Ranking variants of a minibinder against chloramphenicol 3-O phosphotransferase

The target is chloramphenicol 3-O phosphotransferase from Actinomycetes, and the binder is a 76-residue miniprotein. All structures and binding effects here come from computation, not experiment.

Target sequence: MSGHVILLNGASSSGKSSIAAELLDVLPGPYFSLPRDAVNSMRSRTQTPEFGTPEFDEVFERTVRGYHRMLAGLAAAGNGVIADHVLRPHWLDDCLEVLREQEVTFVGVHCPVPELRRREQARGDRPAGLAERQYPIAHAHGDYDLECDTSVHSPKECAQLIAEFIDKTGRSRAFARLSQ

Starting binder: MERLRKLGLKAREIEEPDPDDPSQIATVLVVDIPAKDYLALKDEIKEYAEEEGFSGETMYADGVTYELVIRFYRKR

Modelled complex:
């Protein structure tokens, strides 16, 4: 009845979107890939308050909280959902509450800082050093069902490891542990 | 680009495919700026970009670190 959520969490440039794409090809049943950035880009550009204002901060927070509820809504209808997120602690708290009725597989996506810097420089569309500064914030909670390192495994290999974990595990436990 | 750096901003130029004609190369001015400085400096950044022949503006804002990057394009 209720669908499954795979929550990919990690710094910018860690490989989350590539893993999500590979998961769509290997997971049984249909999954939606719904990255936070896609939802953020759906918001009207000309009617969003200017960056650097308190009004913008409020709009952004509502966008992220709405994103969590979109994940829940898709899953409540019976769909599989792959989320691609860079969490802050209070956003994780919201996820724990909003997704409490769902099976959630919580995946930490890692990449060593030197490689993150290289990938980020090659992209050119993010502030320099962003991933390095996001890293300790995104992983501050310190608990996952599964962790993978995209400097060690390709995105396809990471997706295979995630799919194998899901197939072999009756219930994912990280969200239950974090809720206590 | 010295003018932007005197304001304390990180700025660089890179080359990418022209968004209007991917077979051509465009120069991209990339400016990193903290959220707290954007309102005070945005007009000077945009003025510099215009004076240097750049056009087209895109922006990415990060809600985790409160940082942004502004990008301007100049056709070859």
């Amino acid at each position: 009845m209720s669908g499954h959520v795979i929550l990919l969490n990690g710094a910018s440039s860690s490989g989350k979107s590539s893993i999500a794409a590979e998961l769509l090809d290997v997971l049984p049943g249909p999954y939606f890939s719904l990255p936070r950035d896609a939802v953020n880009s759906m918001r009207s550009r000309t009617q969003t308050p200017e960056f650097g204002t308190p009004e913008f901060d409020e709009v952004f927070e509502r966008t992220v909280r709405g994103y969590h509820r979109m994940l829940a809504g898709l899953a409540a209808a019976g769909n599989g959902v792959i989320a691609d997120h860079v969490l802050r602690p209070h956003w994780l708290d919201d996820c724990l509450e909003v997704l409490r009725e769902q099976e959630v597989t919580f995946v930490g996506v890692h990449c060593p800082v030197p490689e993150l810097r290289r990938r980020e420089q090659a992209r050119g569309d993010r502030p320099a050093g962003l991933a390095e500064r996001q890293y300790p914030i995104a992983h501050a909670h310190g608990d996952y069902d599964l962790e993978c390192d995209t400097s060690v495994h390709s995105p396809k290999e990471c997706a295979q490891l995630i799919a194998e974990f899901i197939d072999k595990t009756g219930r994912s436990r990280a969200f239950a542990r974090l809720s206590q | 680009m010295e003018r932007l750096r005197k304001l304390g901003l990180k700025a660089r130029e890179i080359e990418e495919p022209d968004p209007d004609d991917p077979s051509q190369i465009a120069t991209v001015l990339v400016v990193d700026i903290p959220a707290k400085d954007y309102l005070a400096l945005k007009d000077e950044i945009k003025e510099y970009a215009e004076e240097e022949g750049f056009s087209g503006e895109t922006m990415y804002a990060d809600g985790v670190t409160y940082e942004l990057v502004i990008r301007f394009y100049r056709k070859r």

The binder's second helix lies against target Glu50 and Phe51. The loop between its third and fourth strands sets Val64 among target Val86, Arg88, Trp91, Gln134 and Ile137, while the fourth strand runs along the target loop from Gly124 to Pro127. Each trial mutates the baseline, meaning the best design so far, and is compared with it.

Trial 1. The mutation p.Arg71Val replaces a fourth-strand arginine that hydrogen-bonds to the backbone of target Gly124 and rests against Asp125. The binder's predicted grip is thereby greatly loosened. The variant cannot be placed reliably on the target, so its contacts are unknown. Valine presumably lacks the reach and the hydrogen-bond donors to stand in for arginine.

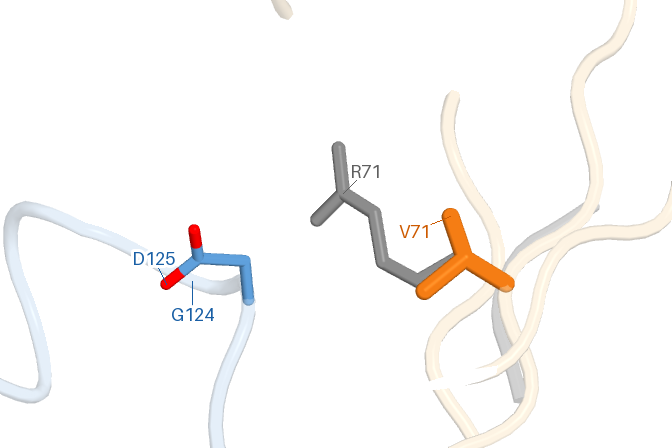
The mutation p.Arg71Val, overlaid on the earlier design's pose near target Gly124 and Asp125, with the old side chain gray, the new one orange and target residues blue. These views use one predicted model apiece and draw its polar contacts as dashes; some don't hold up in repeat predictions, and the text doesn't count them.

Trial 2. On the same strand, p.Leu68Ala shortens a leucine that leans on target Phe51. The computed verdict on binding: much improved. Alanine still meets Phe51, while binder Tyr60 gains a hydrogen bond to target Asp37, and binder Ala61 and Tyr66 reach target Phe56 and Asp57, respectively. The smaller side chain probably lets the sheet settle closer. This variant becomes the baseline.

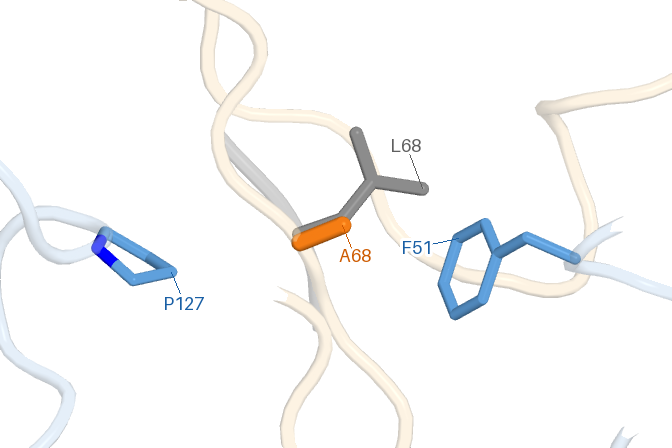
The mutation p.Leu68Ala, with target Phe51 and Pro127.

Trial 3. With p.Arg71Leu, leucine replaces the arginine that engages target Gly124 and Asp125. In the predictions, this appears to compromise binding severely. Leucine only grazes those residues, and the contacts with target Asp37 (the hydrogen bond) and Asp57 disappear, although binder Arg12 picks up the Gly124 backbone. A nonpolar side chain seems ill suited to this polar stretch.

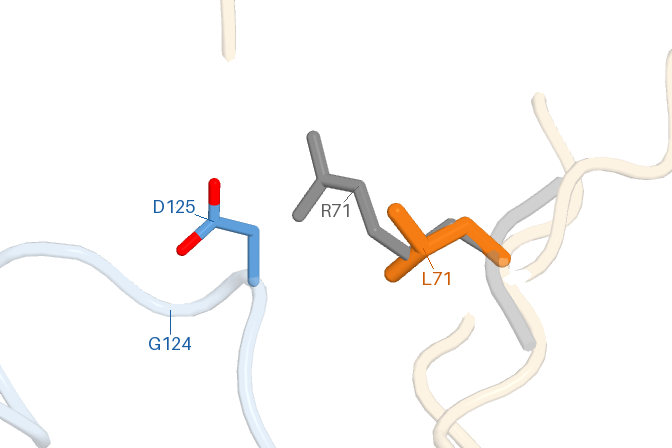
The mutation p.Arg71Leu, with target Gly124 and Asp125.

Trial 4. The binder's second helix is altered by p.Lys42Asn, removing a lysine that forms a salt bridge with target Glu50. Its modelled grip stays about as it was. Asparagine hardly reaches Glu50, which suggests that the bridge adds little, as is common when water competes for charged groups. The baseline keeps lysine.

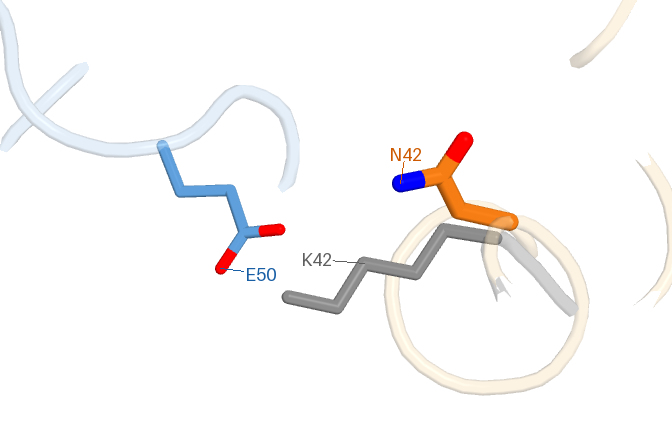
The mutation p.Lys42Asn beside target Glu50.

Trial 5. The pair p.Tyr60Asn/p.Arg71Gln changes a third-strand tyrosine that bonds to target Asp37 and lies against Arg126, plus the arginine beside target Gly124 and Asp125. The predicted verdict on binding: worsened. Binder Asn60 makes only faint contact, and Gln71 keeps the Gly124 hydrogen bond without the Asp125 packing. Shorter side chains probably cover too little surface, though either mutation could be responsible.

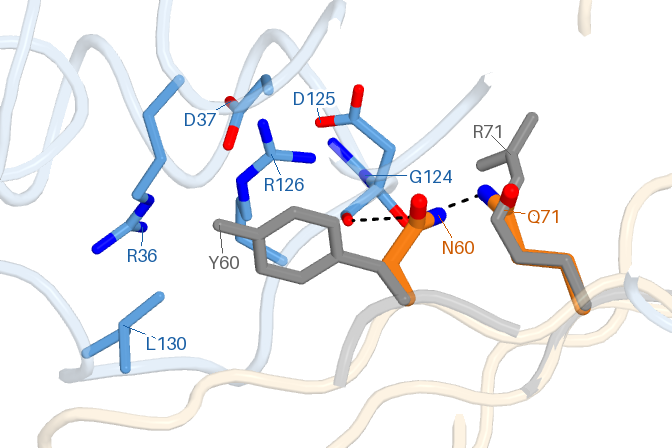
The pair p.Tyr60Asn/p.Arg71Gln, with target Asp37, Gly124, Asp125 and Arg126.

Trial 6. In p.Arg12Tyr/p.Val64Trp, the first-strand arginine only brushes target Gly124 and Arg126, whereas the loop valine nestles among target Val86, Trp91, Ile137 and their neighbours. By computation, the pair appears to weaken binding greatly. Binder Tyr12 finds no lasting partner. Trp64 keeps valine's contacts and adds hydrogen bonds, but the third strand loses interactions with target Asp37, Phe56 and Leu130. The bulky ring may displace that strand, although its effect is not isolated.

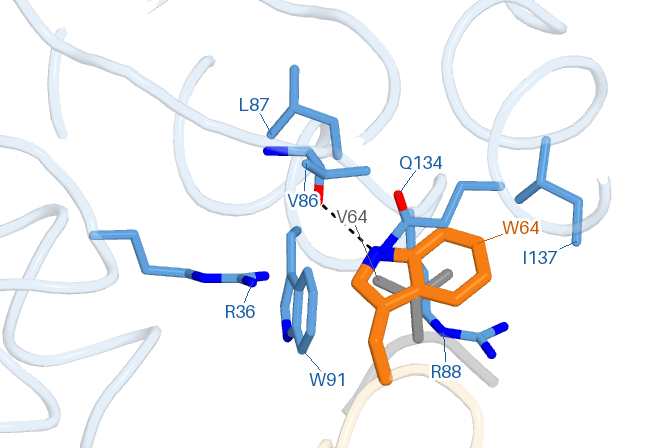
The mutation p.Val64Trp among target Val86, Arg88, Trp91, Gln134 and Ile137.

Trial 7. The binder is altered by p.Pro34Lys/p.Glu67Tyr. The second-strand proline skims target Phe51, and the fourth-strand glutamate forms a salt bridge with target Arg133 while touching Pro127 and Leu130. The predicted grip is loosened. Binder Lys34 stays peripheral, while Tyr67 lies against Pro127 and Arg133 without a charge to offer. Losing the ion pair is a plausible cause.

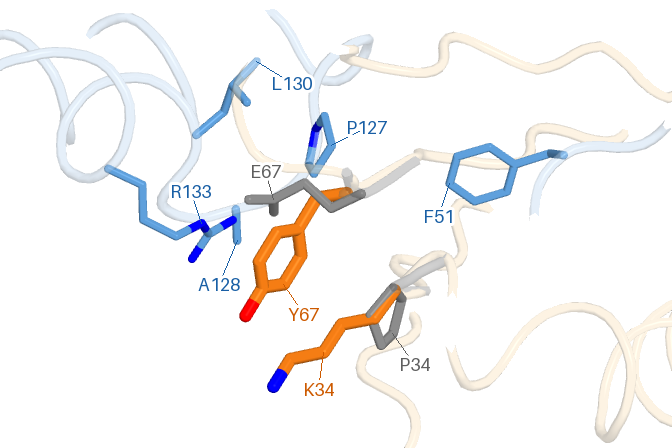
The pair p.Pro34Lys/p.Glu67Tyr, with target Phe51, Pro127, Leu130 and Arg133.

Trial 8. The pair p.Gly63Val/p.Val69Tyr enlarges a loop glycine whose backbone bonds to target Arg88 and a fourth-strand valine resting on target Arg126 and Pro127. The computed verdict on binding: much worsened. Binder Val63 trades that bond for contact with target Phe56, Phe60 and Trp91, and Tyr69 retains only Pro127. Hydrogen bonds to target Asp37 and Ala128 also go. The turn may need glycine's flexibility, or either position may be short of room.

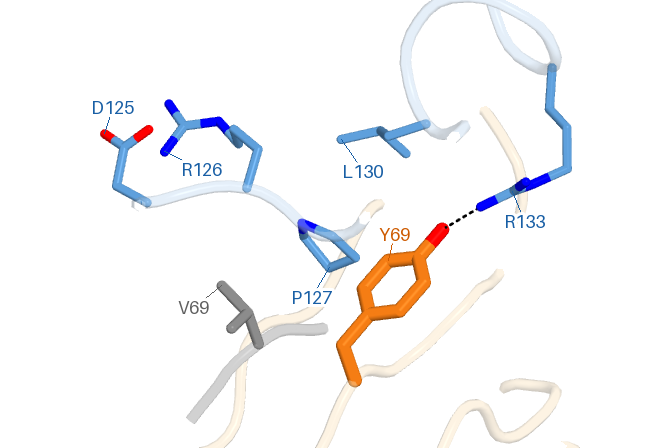
The mutation p.Val69Tyr near target Asp125, Arg126 and Pro127.

Trial 9. With p.Lys42Leu, the helix lysine paired with target Glu50 becomes hydrophobic. As modelled, this appears to compromise binding badly. Leucine scarcely meets Glu50, and the binder loses its hydrogen bond to target Asp37 and its contact with Asp57. Since asparagine gives up the salt bridge harmlessly, the trouble more likely lies in leucine's shape or lack of polarity.

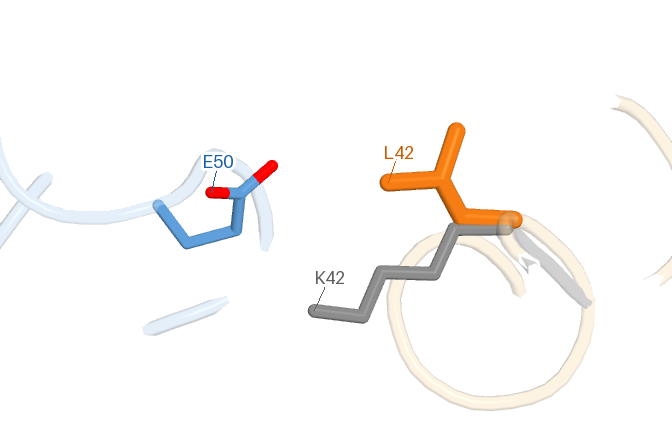
The mutation p.Lys42Leu beside target Glu50.

Trial 10. The pair p.Leu39Pro/p.Glu67Tyr replaces a second-helix leucine touching target Glu50 and Thr53, along with the glutamate paired with target Arg133. The binder's expected grip is sharply loosened. Binder Pro39 contacts target Gly52 instead, and Tyr67 again lacks the salt bridge. Proline tends to disrupt helices, which may explain the larger drop than in trial 7.

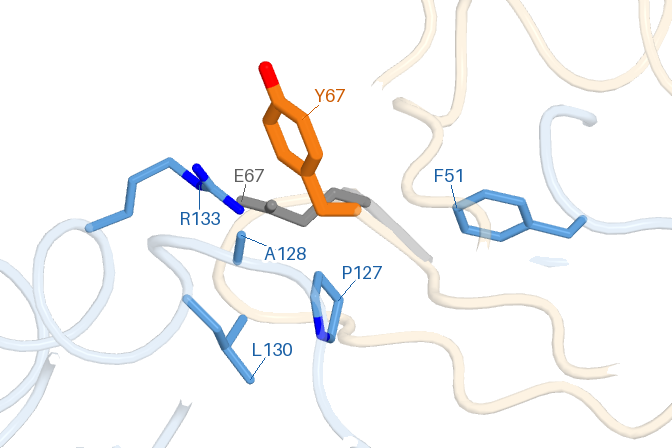
The mutation p.Glu67Tyr, with target Pro127, Leu130 and Arg133.

Trial 11. On the third strand, p.Met59Arg/p.Ala61Leu changes two residues that touch target Phe51, the alanine also meeting Phe56. The predicted verdict on binding: worsened. Binder Leu61 keeps both aromatic partners. Arg59 leaves Phe51 and pairs with target Glu50, whose bridge to binder Lys42 breaks, but it also comes close to target Arg45. Charge repulsion, crowding by leucine, or both could be to blame.

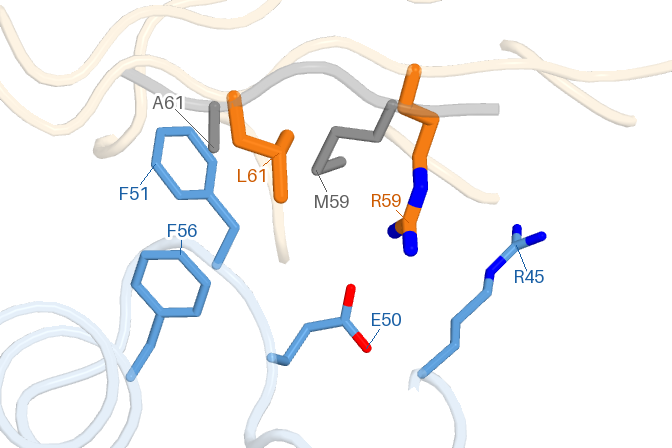
The pair p.Met59Arg/p.Ala61Leu, with target Arg45, Glu50, Phe51 and Phe56.

Trial 12. The single mutation p.Glu67Met removes the charge facing target Arg133, beside Pro127 and Leu130. In the predictions, it appears to weaken binding. Methionine holds only Pro127, and binder Tyr66 loses target Asp57. Together with both tyrosine variants, this suggests that a negative charge is useful at binder position 67.

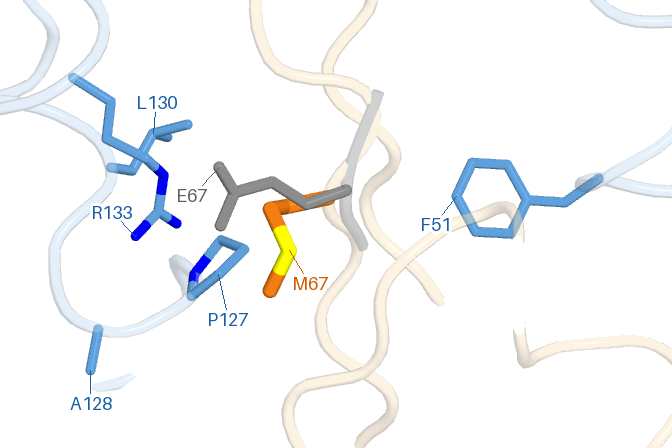
The mutation p.Glu67Met, with target Pro127, Leu130 and Arg133.

Trial 13. The binder is altered by p.Val69Ser, where valine lies against target Arg126 and Pro127. Its computed grip is essentially unchanged. Serine keeps both contacts, so a small side chain seems sufficient. Binder Arg71 lets go of the target and Tyr60 loses its hydrogen bond, while Arg12 bonds to target Gly124. Similar shifts accompany a large drop in trial 3, so contacts alone do not explain the difference. Valine stays in the baseline.

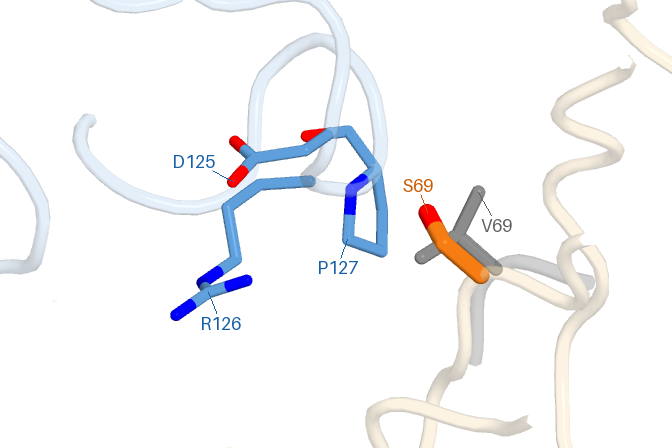
The mutation p.Val69Ser, with target Asp125, Arg126 and Pro127.

Trial 14. The pair p.Lys42Asn/p.Asp62Glu removes the lysine facing target Glu50 and lengthens a third-strand aspartate that bonds to target Gln134 and touches Leu130. The modelled verdict on binding: much worsened. Binder Asn42 has no stable contact, and Glu62 turns to target Phe60 and a salt bridge with Arg36. The adjoining binder loop loses target Val86 and its backbone bond to Arg88. Because p.Lys42Asn alone is neutral, the longer acid is the likely cause, perhaps by pulling that loop out of place.

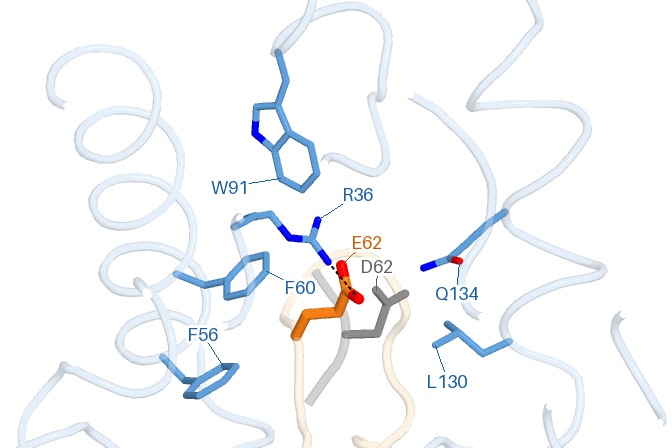
The mutation p.Asp62Glu, with target Arg36, Phe60, Leu130 and Gln134.

Trial 15. In p.Ile14Arg/p.Pro34Lys, the first-strand isoleucine only grazes target Gly124, as the proline does target Phe51. By computation, the pair appears to boost binding. Binder Arg14 hydrogen-bonds to the backbones of target Gln121 and Ala122 and rests on Gly124, while Lys34 remains marginal. Arginine suits the free carbonyls at a helix end, which may explain the gain, although neither mutation is tested alone. Both enter the baseline.

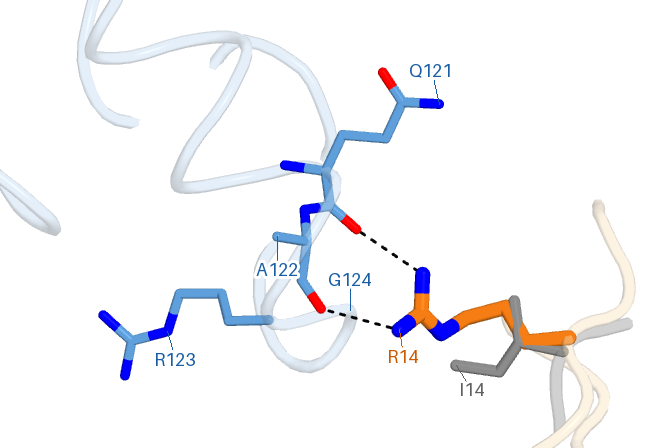
The mutation p.Ile14Arg, with target Gln121, Ala122, Arg123 and Gly124.

The best design overall carries p.Ile14Arg/p.Pro34Lys/p.Leu68Ala. It has a confidently modelled interface and is predicted to bind far better than the start.

Final binder: MERLRKLGLKAREREEPDPDDPSQIATVLVVDIKAKDYLALKDEIKEYAEEEGFSGETMYADGVTYEAVIRFYRKR

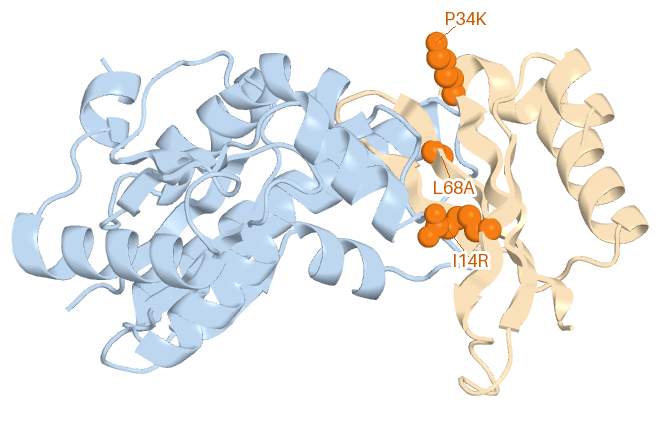
The whole final complex, with the target pale blue, the binder pale orange and side chains that differ from the start as orange spheres.

Against this target, the predictions favor long hydrogen-bond donors along the backbone from target Gln121 to Arg126, supplied by binder Arg12, Arg14 and Arg71. Near target Phe51 they favor compact nonpolar packing, most clearly alanine at binder position 68, alongside Met59 and Ala61. They also prefer binder Glu67 opposite target Arg133, and designs that retain binder Tyr60 and the Asp62, Gly63 and Val64 turn.

Binder position 42 tolerates polar lysine or asparagine, and position 69 a small valine or serine. The predictions argue against nonpolar replacements at binder positions 42, 67 and 71. With less certainty, because the mutations come in pairs, they also discourage proline at 39, arginine at 59 and extra bulk at 61 through 64 or at 69, even where a larger side chain makes new contacts of its own.